Fitting a nanobody to a helical face of an archaeal carbonic anhydrase

The site on this archaeal carbonic anhydrase posed a problem of mixed chemistry. Its helices and neighbouring strands displayed aliphatic and aromatic side chains among arginines, lysines and acidic residues. Covering nonpolar surface generally favours association, but taking water away from the charges beside it carries a cost unless new partners are supplied.

The target sequence was: MIETFIQGNKIFQEQDFERKKERYMQLTTQQHPTVLWVGCSDSRVNAERITHCRAGELFTHRNIGNIVPTHDLNFATVLEYAVKHLKVKDIVICGHSDCGALNALDVDMSKDAYIPQWINNAREAQIRVDARLGEAKTPEEKAIRKKAIEYENVRLQMEHLRSYPLVSLAEEKGCLQVHGLYYDLKTGALSKIA

The starting nanobody sequence was: QVQLQESGGGLVQAGGSLRLSCAASGRTDDPLFSGWYRQAPGKERELVATIFIGGDIIYADSVRGRFTIARDNAKNTVYLQMNSLNPEDTAVYYCNALYWDETIRGDGRYWGQGTQVTVSS

Here is the predicted structure of the unmutated complex.
């Protein structure tokens, strides 16, 4: 299993690395990403791959649910480094279809120690959608609800992000922009939704 | 206040086509989603098609492959192209939209007054 990854790295060295060697050599001593990318840990979503960007362009944070917690040292230090030290110009919150963390909002998670606490950071998105949609009765209505929650969560996490003074002040000065994106697993399409 | 106005309904022979339009007024922003429901006499209102702000589309199984939903954001209008119509498509068709509101009051979903589609055999 692990040896397969080392073999894959040999292919990367012989192909991608050699073809873009100048770029990789530039990265040996410095990095200058212009974007902080906040995405889901979902194995089907890889920011560099789906954006076709060059190595070193994205500063990345991943967690289940593409969540921005308002009181979390791990996220806060990533954010501080990106904005204050790397001086990124853009922050992206990228949601995606069929997000397992959002599906878990409807499931009894009482036997898990950590997941229920974490996904509560997204629960307001479900509350907002359900208050406006009412009961979803048919499979199609449930699919609409599911997708609406995925979109609403991106919007909610942008609100959480703007609750950090570091972000809101930089945005007010025109030094930083915040964007909401959505990746559709069925089509491979990446769309701006906020 | 948001108002949705449907047009394009009417009488058509089986196998024919119609195009419904729904223009929104009272807001200039794009809705989170918009689309169409229908209600035949004596039946419950059912989903026909929905299009999300990001371009994702959901169709009812009964219309998949025959109906196409599209949105023109510049005109604030959602369209439903209905092809290969059969008598079971006869219904009042209602436009609906849900907007980005950050409140949880439950009033953010809007409906049109409906337009009649009648498919003769």
């Amino acid at each position: 299993m692990i040896e397969t990854f080392i073999q894959g790295n040999k292919i990367f060295q012989e192909q991608d690395f050699e073809r873009k060697k100048e770029r990789y050599m530039q990265l040996t001593t410095q990095q200058h990403p212009t974007v902080l990318w906040v995405g889901c840990s979902d194995s089907r979503v890889n920011a560099e791959r789906i954006t076709h960007c060059r190595a070193g362009e994205l500063f990345t944070h991943r967690n289940i649910g593409n969540i921005v917690p308002t009181h979390d040292l791990n996220f806060a230090t990533v954010l501080e480094y990106a904005v204050k030290h790397l001086k990124v110009k853009d922050i992206v919150i990228c949601g995606h279809s069929d997000c397992g963390a959002l599906n878990a909002l409807d499931v009894d998670m009482s036997k898990d120690a950590y997941i229920p606490q974490w996904i509560n950071n997204a629960r307001e998105a479900q509350i907002r959608v359900d208050a406006r949609l009412g009961e979803a009765k048919t499979p199609e209505e449930k699919a609409i609800r599911k997708k609406a929650i995925e979109y609403e969560n991106v919007r909610l996490q942008m609100e959480h992000l703007r609750s950090y003074p570091l972000v809101s002040l930089a945005e007010e000065k025109g030094c930083l922009q915040v964007h909401g994106l959505y990746y559709d697993l069925k089509t491979g399409a990446l769309s701006k939704i906020a | 206040q948001v108002q949705l106005q449907e047009s394009g309904g009417g009488l058509v022979q089986a196998g024919g086509s119609l195009r419904l339009s729904c223009a929104a007024s009272g807001r200039t922003d794009d809705p989170l989603f918009s689309g169409w429901y229908r209600q035949a006499p004596g039946k419950e209102r059912e989903l026909v098609a929905t299009i999300f702000i990001g371009g994702d589309i959901i169709y009812a199984d009964s219309v998949r492959g025959r109906f196409t939903i599209a949105r023109d954001n510049a005109k604030n209008t959602v369209y439903l192209q209905m092809n290969s119509l059969n008598p079971e498509d006869t219904a009042v068709y209602y436009c609906n939209a849900l907007y980005w509101d950050e409140t949880i009051r439950g009033d953010g979903r809007y409906w049109g007054q409906g337009t009649q589609v009648t498919v003769s055999s």

Nothing was assayed: all structures and effects on binding were computed predictions. Residues were numbered sequentially along each chain, not by an antibody scheme; those named here belonged to the binder up to number 121, and to the target above it. Each trial made substitutions in the best binder so far, called the parent sequence.

Trial 1, p.Tyr59Ile + p.Leu98Ile + p.Tyr99Leu + p.Thr103Val, was predicted to weaken binding. In CDR3, Leu98 had rested against target Arg132, whereas Ile98 met Leu133. Leu99 and Val103 only grazed target arginines, Ile59 lost a faint contact with Glu140, and Trp100 reached Glu152. These small exchanges did not clearly explain the decline.

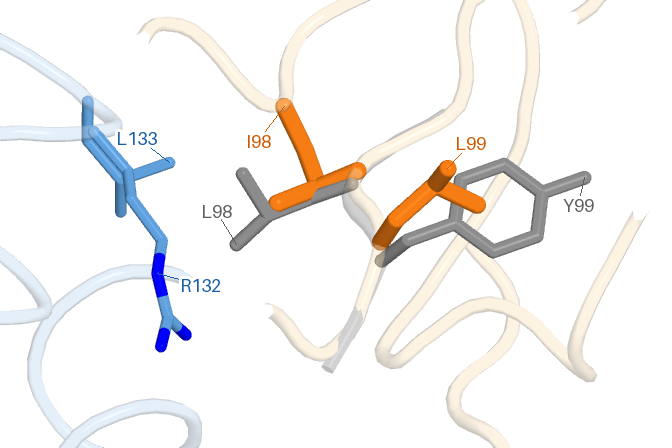
Binder p.Leu98Ile + p.Tyr99Leu near target Arg132 and Leu133, with old side chains in gray, new ones in orange and target residues in blue. The close-ups each come from a single predicted structure, whose polar contacts are dashed; the text counts only contacts that most of the models share.

In trial 2, p.Phe52Leu + p.Gly54Pro + p.Asp101Ser + p.Arg109Leu, the modelled interface deteriorated sharply. Phe52 in CDR2 had lain among target Ile144, Lys147, Ala148 and Tyr151, while the Gly54 backbone hydrogen-bonded to Ser191 and Arg109 touched Leu133. The variant could not be placed reliably. Leucine offers less surface than phenylalanine, and proline restricts the backbone and lacks an amide hydrogen, so either might have unseated the loop.

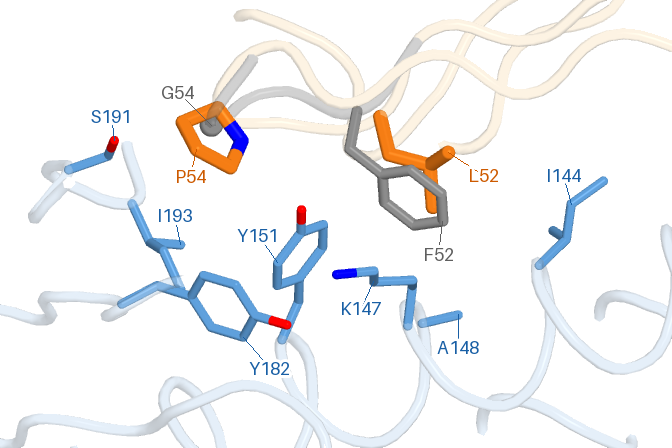
Binder p.Phe52Leu + p.Gly54Pro with target Ile144, Lys147, Tyr151 and Ser191.

The single substitution of trial 3, p.Gly55Leu, was predicted to be damaging. Both residues merely brushed target Tyr151, so the contacts offered no explanation. This part of CDR2 may have needed the backbone freedom of glycine.

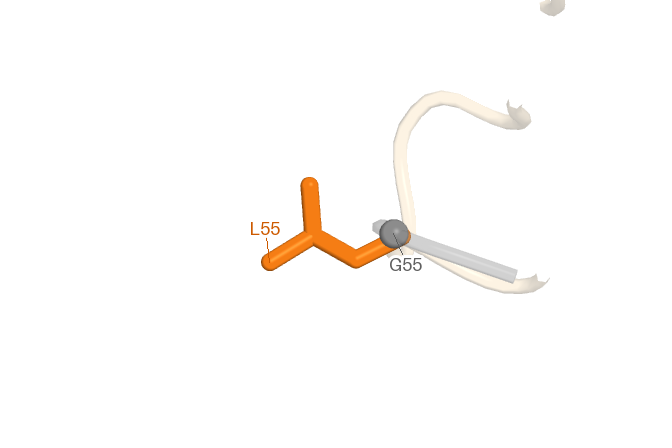
Binder p.Gly55Leu, with no target residue close enough to draw.

With p.Leu98Tyr + p.Tyr99Arg in trial 4, the modelled interface improved. Where Leu98 had met target Arg132, the larger tyrosine reached Leu133 and Ala148; position 99 had no lasting contact before or after. The binder shifted, Asp107 gained a salt bridge to Arg155, and Trp100 left Tyr151. Better coverage of nonpolar surface was a plausible cause, although neither substitution was tested alone. Both entered the parent sequence.

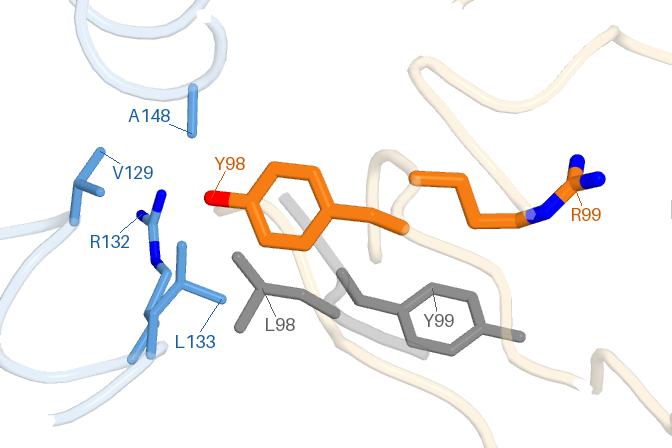
Binder p.Leu98Tyr + p.Tyr99Arg with target Arg132, Leu133 and Ala148.

Trial 5 introduced p.Leu32Arg + p.Phe52Gln + p.Asp107Ser + p.Arg109Leu and was predicted to weaken binding greatly. No dependable binding mode emerged. In the parent sequence, Leu32 in CDR1 had covered target Tyr151 and Ile193, Phe52 had also met Tyr151, and Asp107 had paired with Arg132 and Arg155. Putting polar groups in place of two hydrophobic contacts probably contributed.

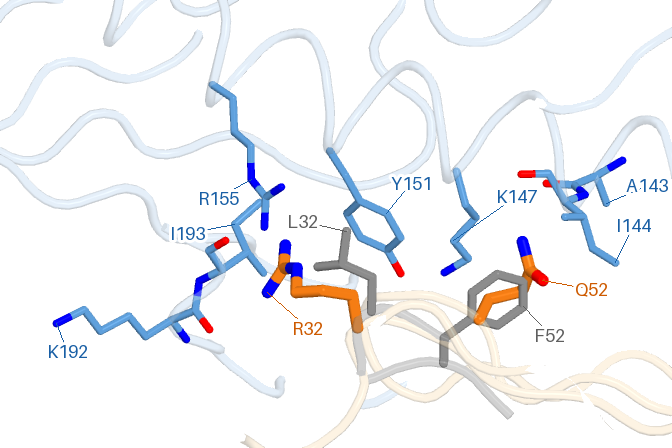
Binder p.Leu32Arg + p.Phe52Gln, laid onto the earlier pose, with target Ile144, Tyr151 and Ile193.

For trial 6, p.Ser34Met + p.Trp100Ile + p.Gly106Arg + p.Arg109Tyr was predicted to be tolerated, with little net change. Ile100 kept the tryptophan's contact with target Arg155 and added Tyr151, Tyr109 still touched Leu133, and Met34 and Arg106 found no steady partner. Tyr98 gained a hydrogen bond to Arg132, while Asp107 lost both its salt bridges and its unfavourable approach to Glu152. Gains and losses may have cancelled, and the parent sequence was retained.

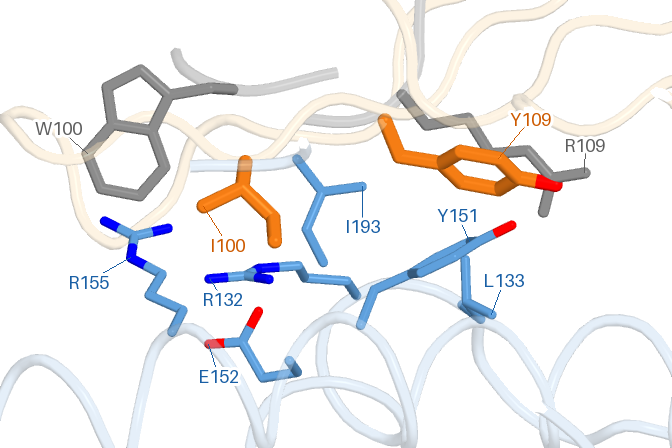
Binder p.Trp100Ile + p.Arg109Tyr with target Leu133, Tyr151 and Arg155.

Trial 7, p.Asp107Ile, was predicted to strengthen binding. This CDR3 aspartate had formed salt bridges with target Arg132 and Arg155, but had also sat near the like charge of Glu152. Isoleucine lay against both arginines and made a backbone hydrogen bond to Arg132. Exposed salt bridges often yield little once desolvation is paid for, so relief of repulsion may have outweighed their loss. Ile107 was carried forward.

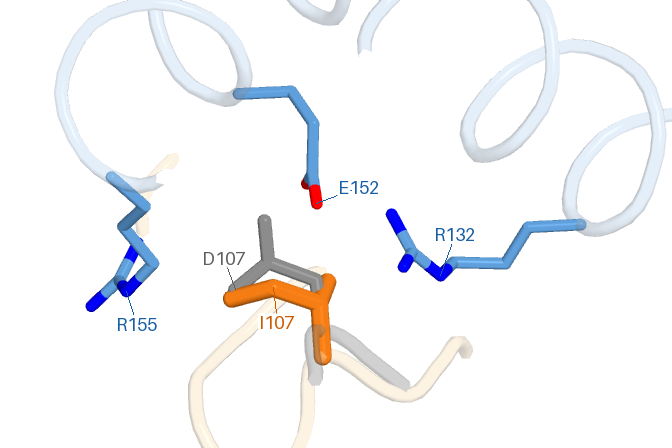
Binder p.Asp107Ile with target Arg132, Glu152 and Arg155.

The pair in trial 8, p.Leu32Pro + p.Phe52Ile, was predicted to be severely damaging. Both original residues had touched target Tyr151, and the variant had no trustworthy placement. Since the replacements were nonpolar, hydrophobicity alone seemed insufficient: proline may have distorted CDR1, or branched isoleucine may have fitted poorly where a flat ring had been.

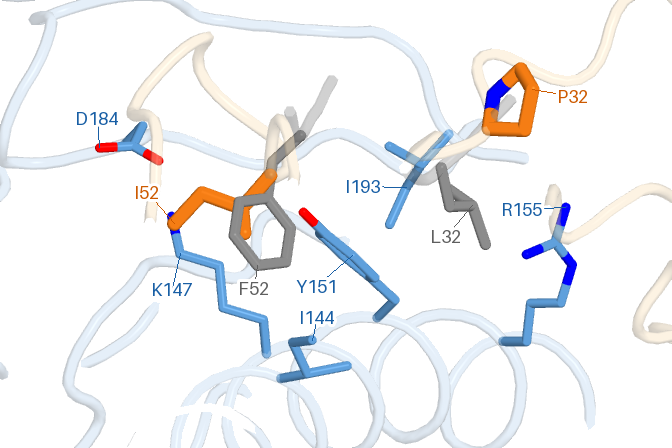
Binder p.Leu32Pro + p.Phe52Ile, laid onto the earlier pose, with target Ile144, Tyr151 and Ile193.

Under p.Phe52Trp + p.Ile53Leu + p.Tyr59Met + p.Ile107Leu in trial 9, the modelled interface deteriorated markedly. Trp52 kept the phenylalanine's partners and added target Ala148, while position 59 remained peripheral. However, Leu53 lost Tyr151 and Ile193, and Leu107 gave up the backbone hydrogen bond and close contact with the arginines. Even exchanges between isomers may have spoiled the fit, though the bulkier ring could also have been responsible.

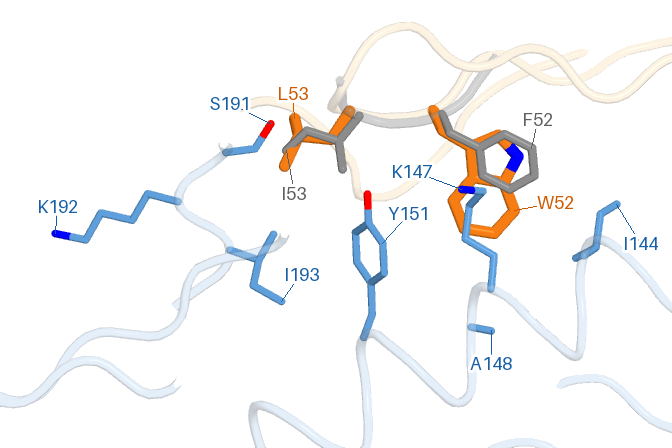
Binder p.Phe52Trp + p.Ile53Leu with target Ala148, Tyr151, Ser191 and Ile193.

Trial 10, p.Leu32Ile + p.Phe52Trp + p.Asp56Glu + p.Ile107Asp, was predicted to weaken binding substantially. Asp56 in CDR2 had formed salt bridges with target Lys147 and Lys186. The longer glutamate hydrogen-bonded to Tyr151 instead, yet remained near acidic Asp184. The binder shifted, Ile32 lost Ile193, and Asp107 scarcely reached Arg132. Trp52 again added Ala148, but the losses apparently dominated.

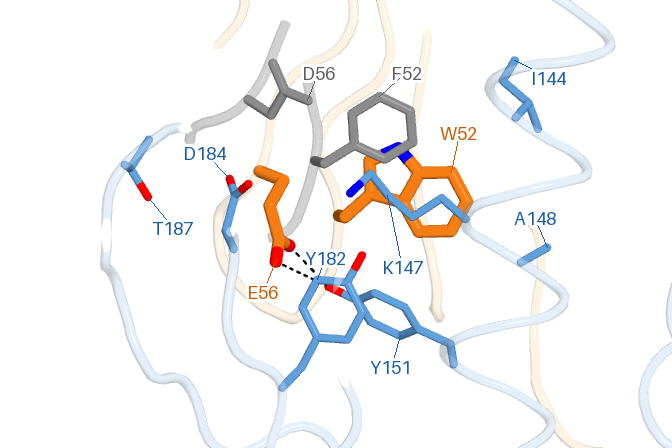
Binder p.Phe52Trp + p.Asp56Glu with target Lys147, Tyr151 and Asp184.

In trial 11, p.Asp56Tyr + p.Tyr98Phe was predicted to be highly damaging. Tyr56 still lay against both target lysines and hydrogen-bonded to Lys186, but could form no salt bridges. Tyr98 had by now been hydrogen-bonded to Arg132; phenylalanine, lacking the hydroxyl, kept only Leu133. The Gly54 backbone also lost its bond to Thr187. Any of these polar losses could have mattered.

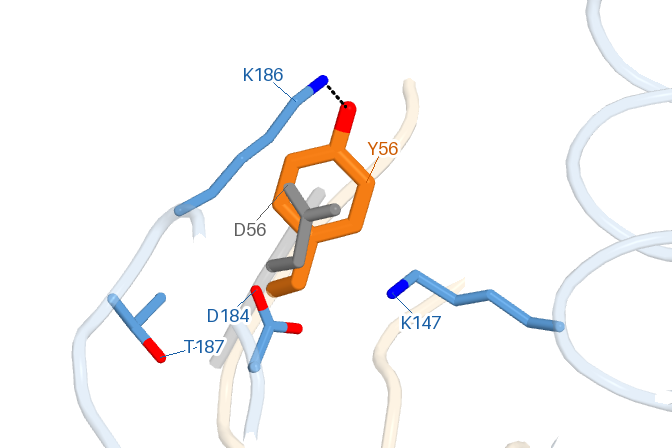
Binder p.Asp56Tyr with target Lys147, Asp184, Lys186 and Thr187.

Trial 12 made p.Leu32His + p.Phe33His, and the modelled interface deteriorated severely. These CDR1 neighbours had covered target Tyr151, Ile193 and Ile144, and the variant's position was left uncertain. Polar imidazole rings were probably a poor match for that hydrophobic surface.

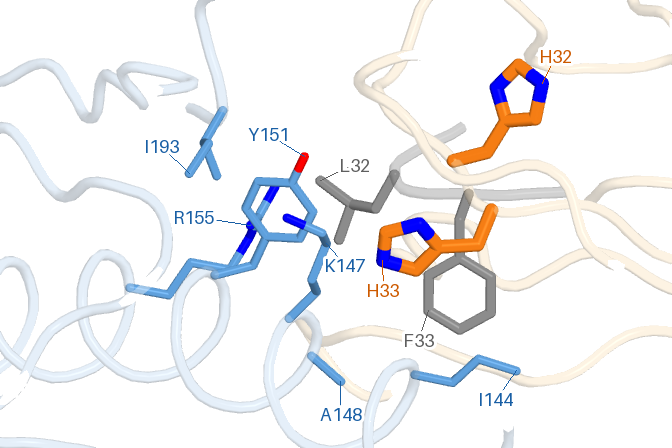
Binder p.Leu32His + p.Phe33His with target Ile144, Tyr151 and Ile193.

The combination in trial 13, p.Thr28Ile + p.Leu32Tyr + p.Trp100Val + p.Ile107Pro, was predicted to be advantageous. Tyr32 preserved the leucine's contacts with target Tyr151 and Ile193, reached Arg155, and hydrogen-bonded to the Ile193 backbone. Val100 stayed against Arg155, adding a backbone hydrogen bond to it and contact with Arg132. Pro107 only skimmed Arg132, and position 28 remained outside the interface. Elsewhere, Gly54 bonded to Ser191 and Arg99 to the Ile193 backbone, although Ile53 lost Ile193. The new hydrogen bonds plausibly outweighed the losses, but no single substitution could be credited. All four joined the parent sequence.

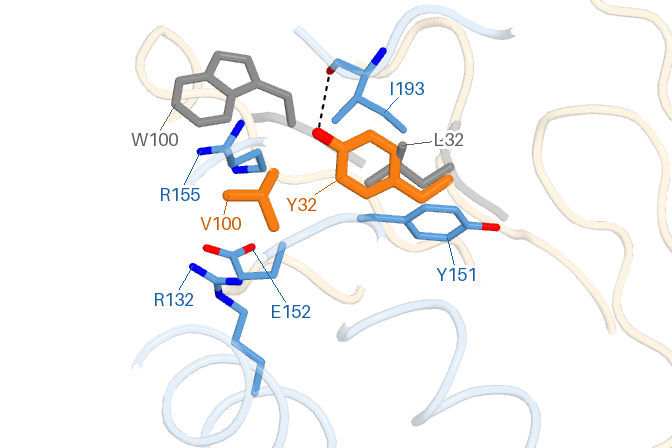
Binder p.Leu32Tyr + p.Trp100Val with target Arg132, Tyr151, Arg155 and Ile193.

Trial 14, p.Ile53Lys + p.Gly54Thr + p.Tyr98Asn + p.Glu102Lys, was predicted to weaken binding drastically. Ile53 had touched target Tyr151, the Gly54 backbone had bonded to Thr187 and Ser191, Tyr98 had held Arg132 and Leu133, and Glu102 had paired with Arg155. With no credible model of the new complex, lost packing, a stiffer CDR2 and the charge reversal all remained possible causes.

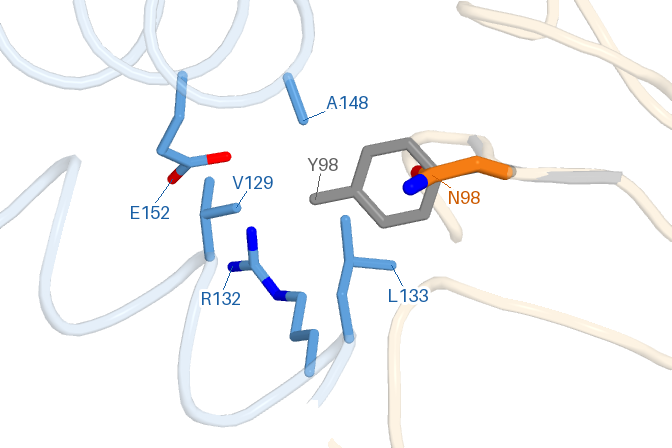
Binder p.Tyr98Asn, laid onto the earlier pose, with target Arg132 and Leu133.

With p.Phe33Trp + p.Ile58Val + p.Tyr59Gly + p.Tyr98Phe in trial 15, the modelled interface deteriorated greatly. Trp33 kept target Ile144 but traded Leu133 for Ala148 and Tyr151, while neighbouring Tyr32 lost its hold on Ile193, perhaps displaced by the larger ring. Phe98 again lacked the hydrogen bond to Arg132. Positions 58 and 59 stayed near Glu140, with Val58 adding Ala143.

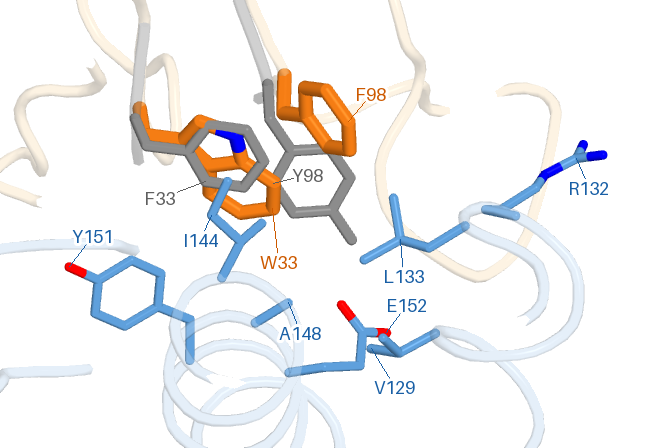
Binder p.Phe33Trp + p.Tyr98Phe with target Arg132, Leu133, Ile144 and Tyr151.

In trial 16, p.Tyr32Phe + p.Asp56Asn + p.Val100Gln + p.Pro107Ile was predicted to be strongly damaging. The variant could not be positioned with confidence. It lacked the Tyr32 hydroxyl, the likely link to the target Ile193 backbone, and the Asp56 charge that had paired with Lys147 and Lys186. Preserving shape without those groups may have been insufficient, though the CDR3 substitutions beside Arg132 could also have contributed.

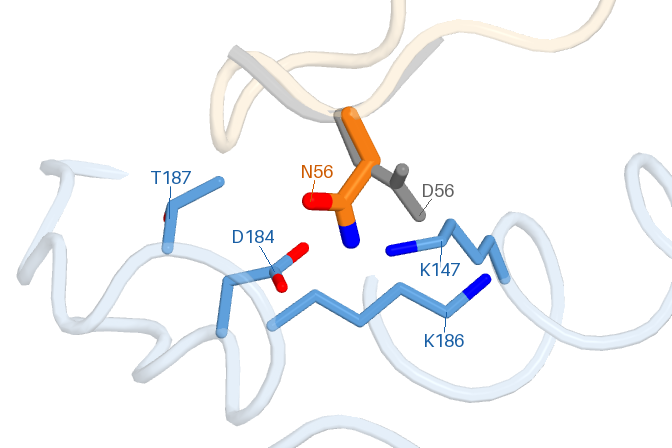
Binder p.Asp56Asn, laid onto the earlier pose, with target Lys147, Asp184 and Lys186.

The best design was therefore that of trial 13, which differed from the start by p.Thr28Ile + p.Leu32Tyr + p.Leu98Tyr + p.Tyr99Arg + p.Trp100Val + p.Asp107Pro. Its interface was modelled with confidence and predicted to be far better than the original.

Its sequence was: QVQLQESGGGLVQAGGSLRLSCAASGRIDDPYFSGWYRQAPGKERELVATIFIGGDIIYADSVRGRFTIARDNAKNTVYLQMNSLNPEDTAVYYCNAYRVDETIRGPGRYWGQGTQVTVSS

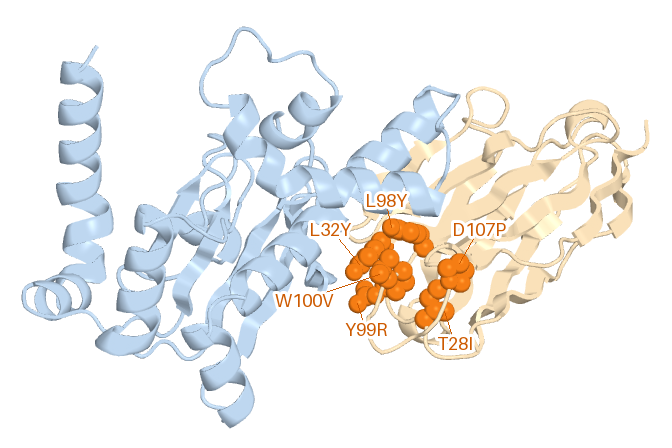
The whole final complex, with the target in pale blue, the binder in pale orange and side chains differing from the start as orange spheres.

Taken together, the predictions favoured a hydrophobic centre, with binder Phe33, Phe52 and Ile53 covering target Leu133, Ile144 and Tyr151, supported by Leu47 and Thr50. Around it they favoured tyrosines at binder positions 32 and 98, each combining packing with a hydrogen bond, and a short acidic side chain at 56 for target Lys147 and Lys186. Glycines suited binder positions 54 and 55. Facing target Arg132 and Arg155, nonpolar residues served at binder positions 100 and 107, while Glu102 supplied a salt bridge.

The clearest things to avoid, because they were isolated, were leucine at binder position 55 and aspartate at 107 near target Glu152. The predictions also disfavoured arginine, histidine or proline at binder position 32, and every replacement tried for Phe33, Phe52, Ile53, Gly54, Asp56 or Tyr98, although these warnings rested on combined substitutions. Overall, they favoured a binder that fitted the nonpolar patch closely and met the surrounding polar groups with partners of suitable length and charge.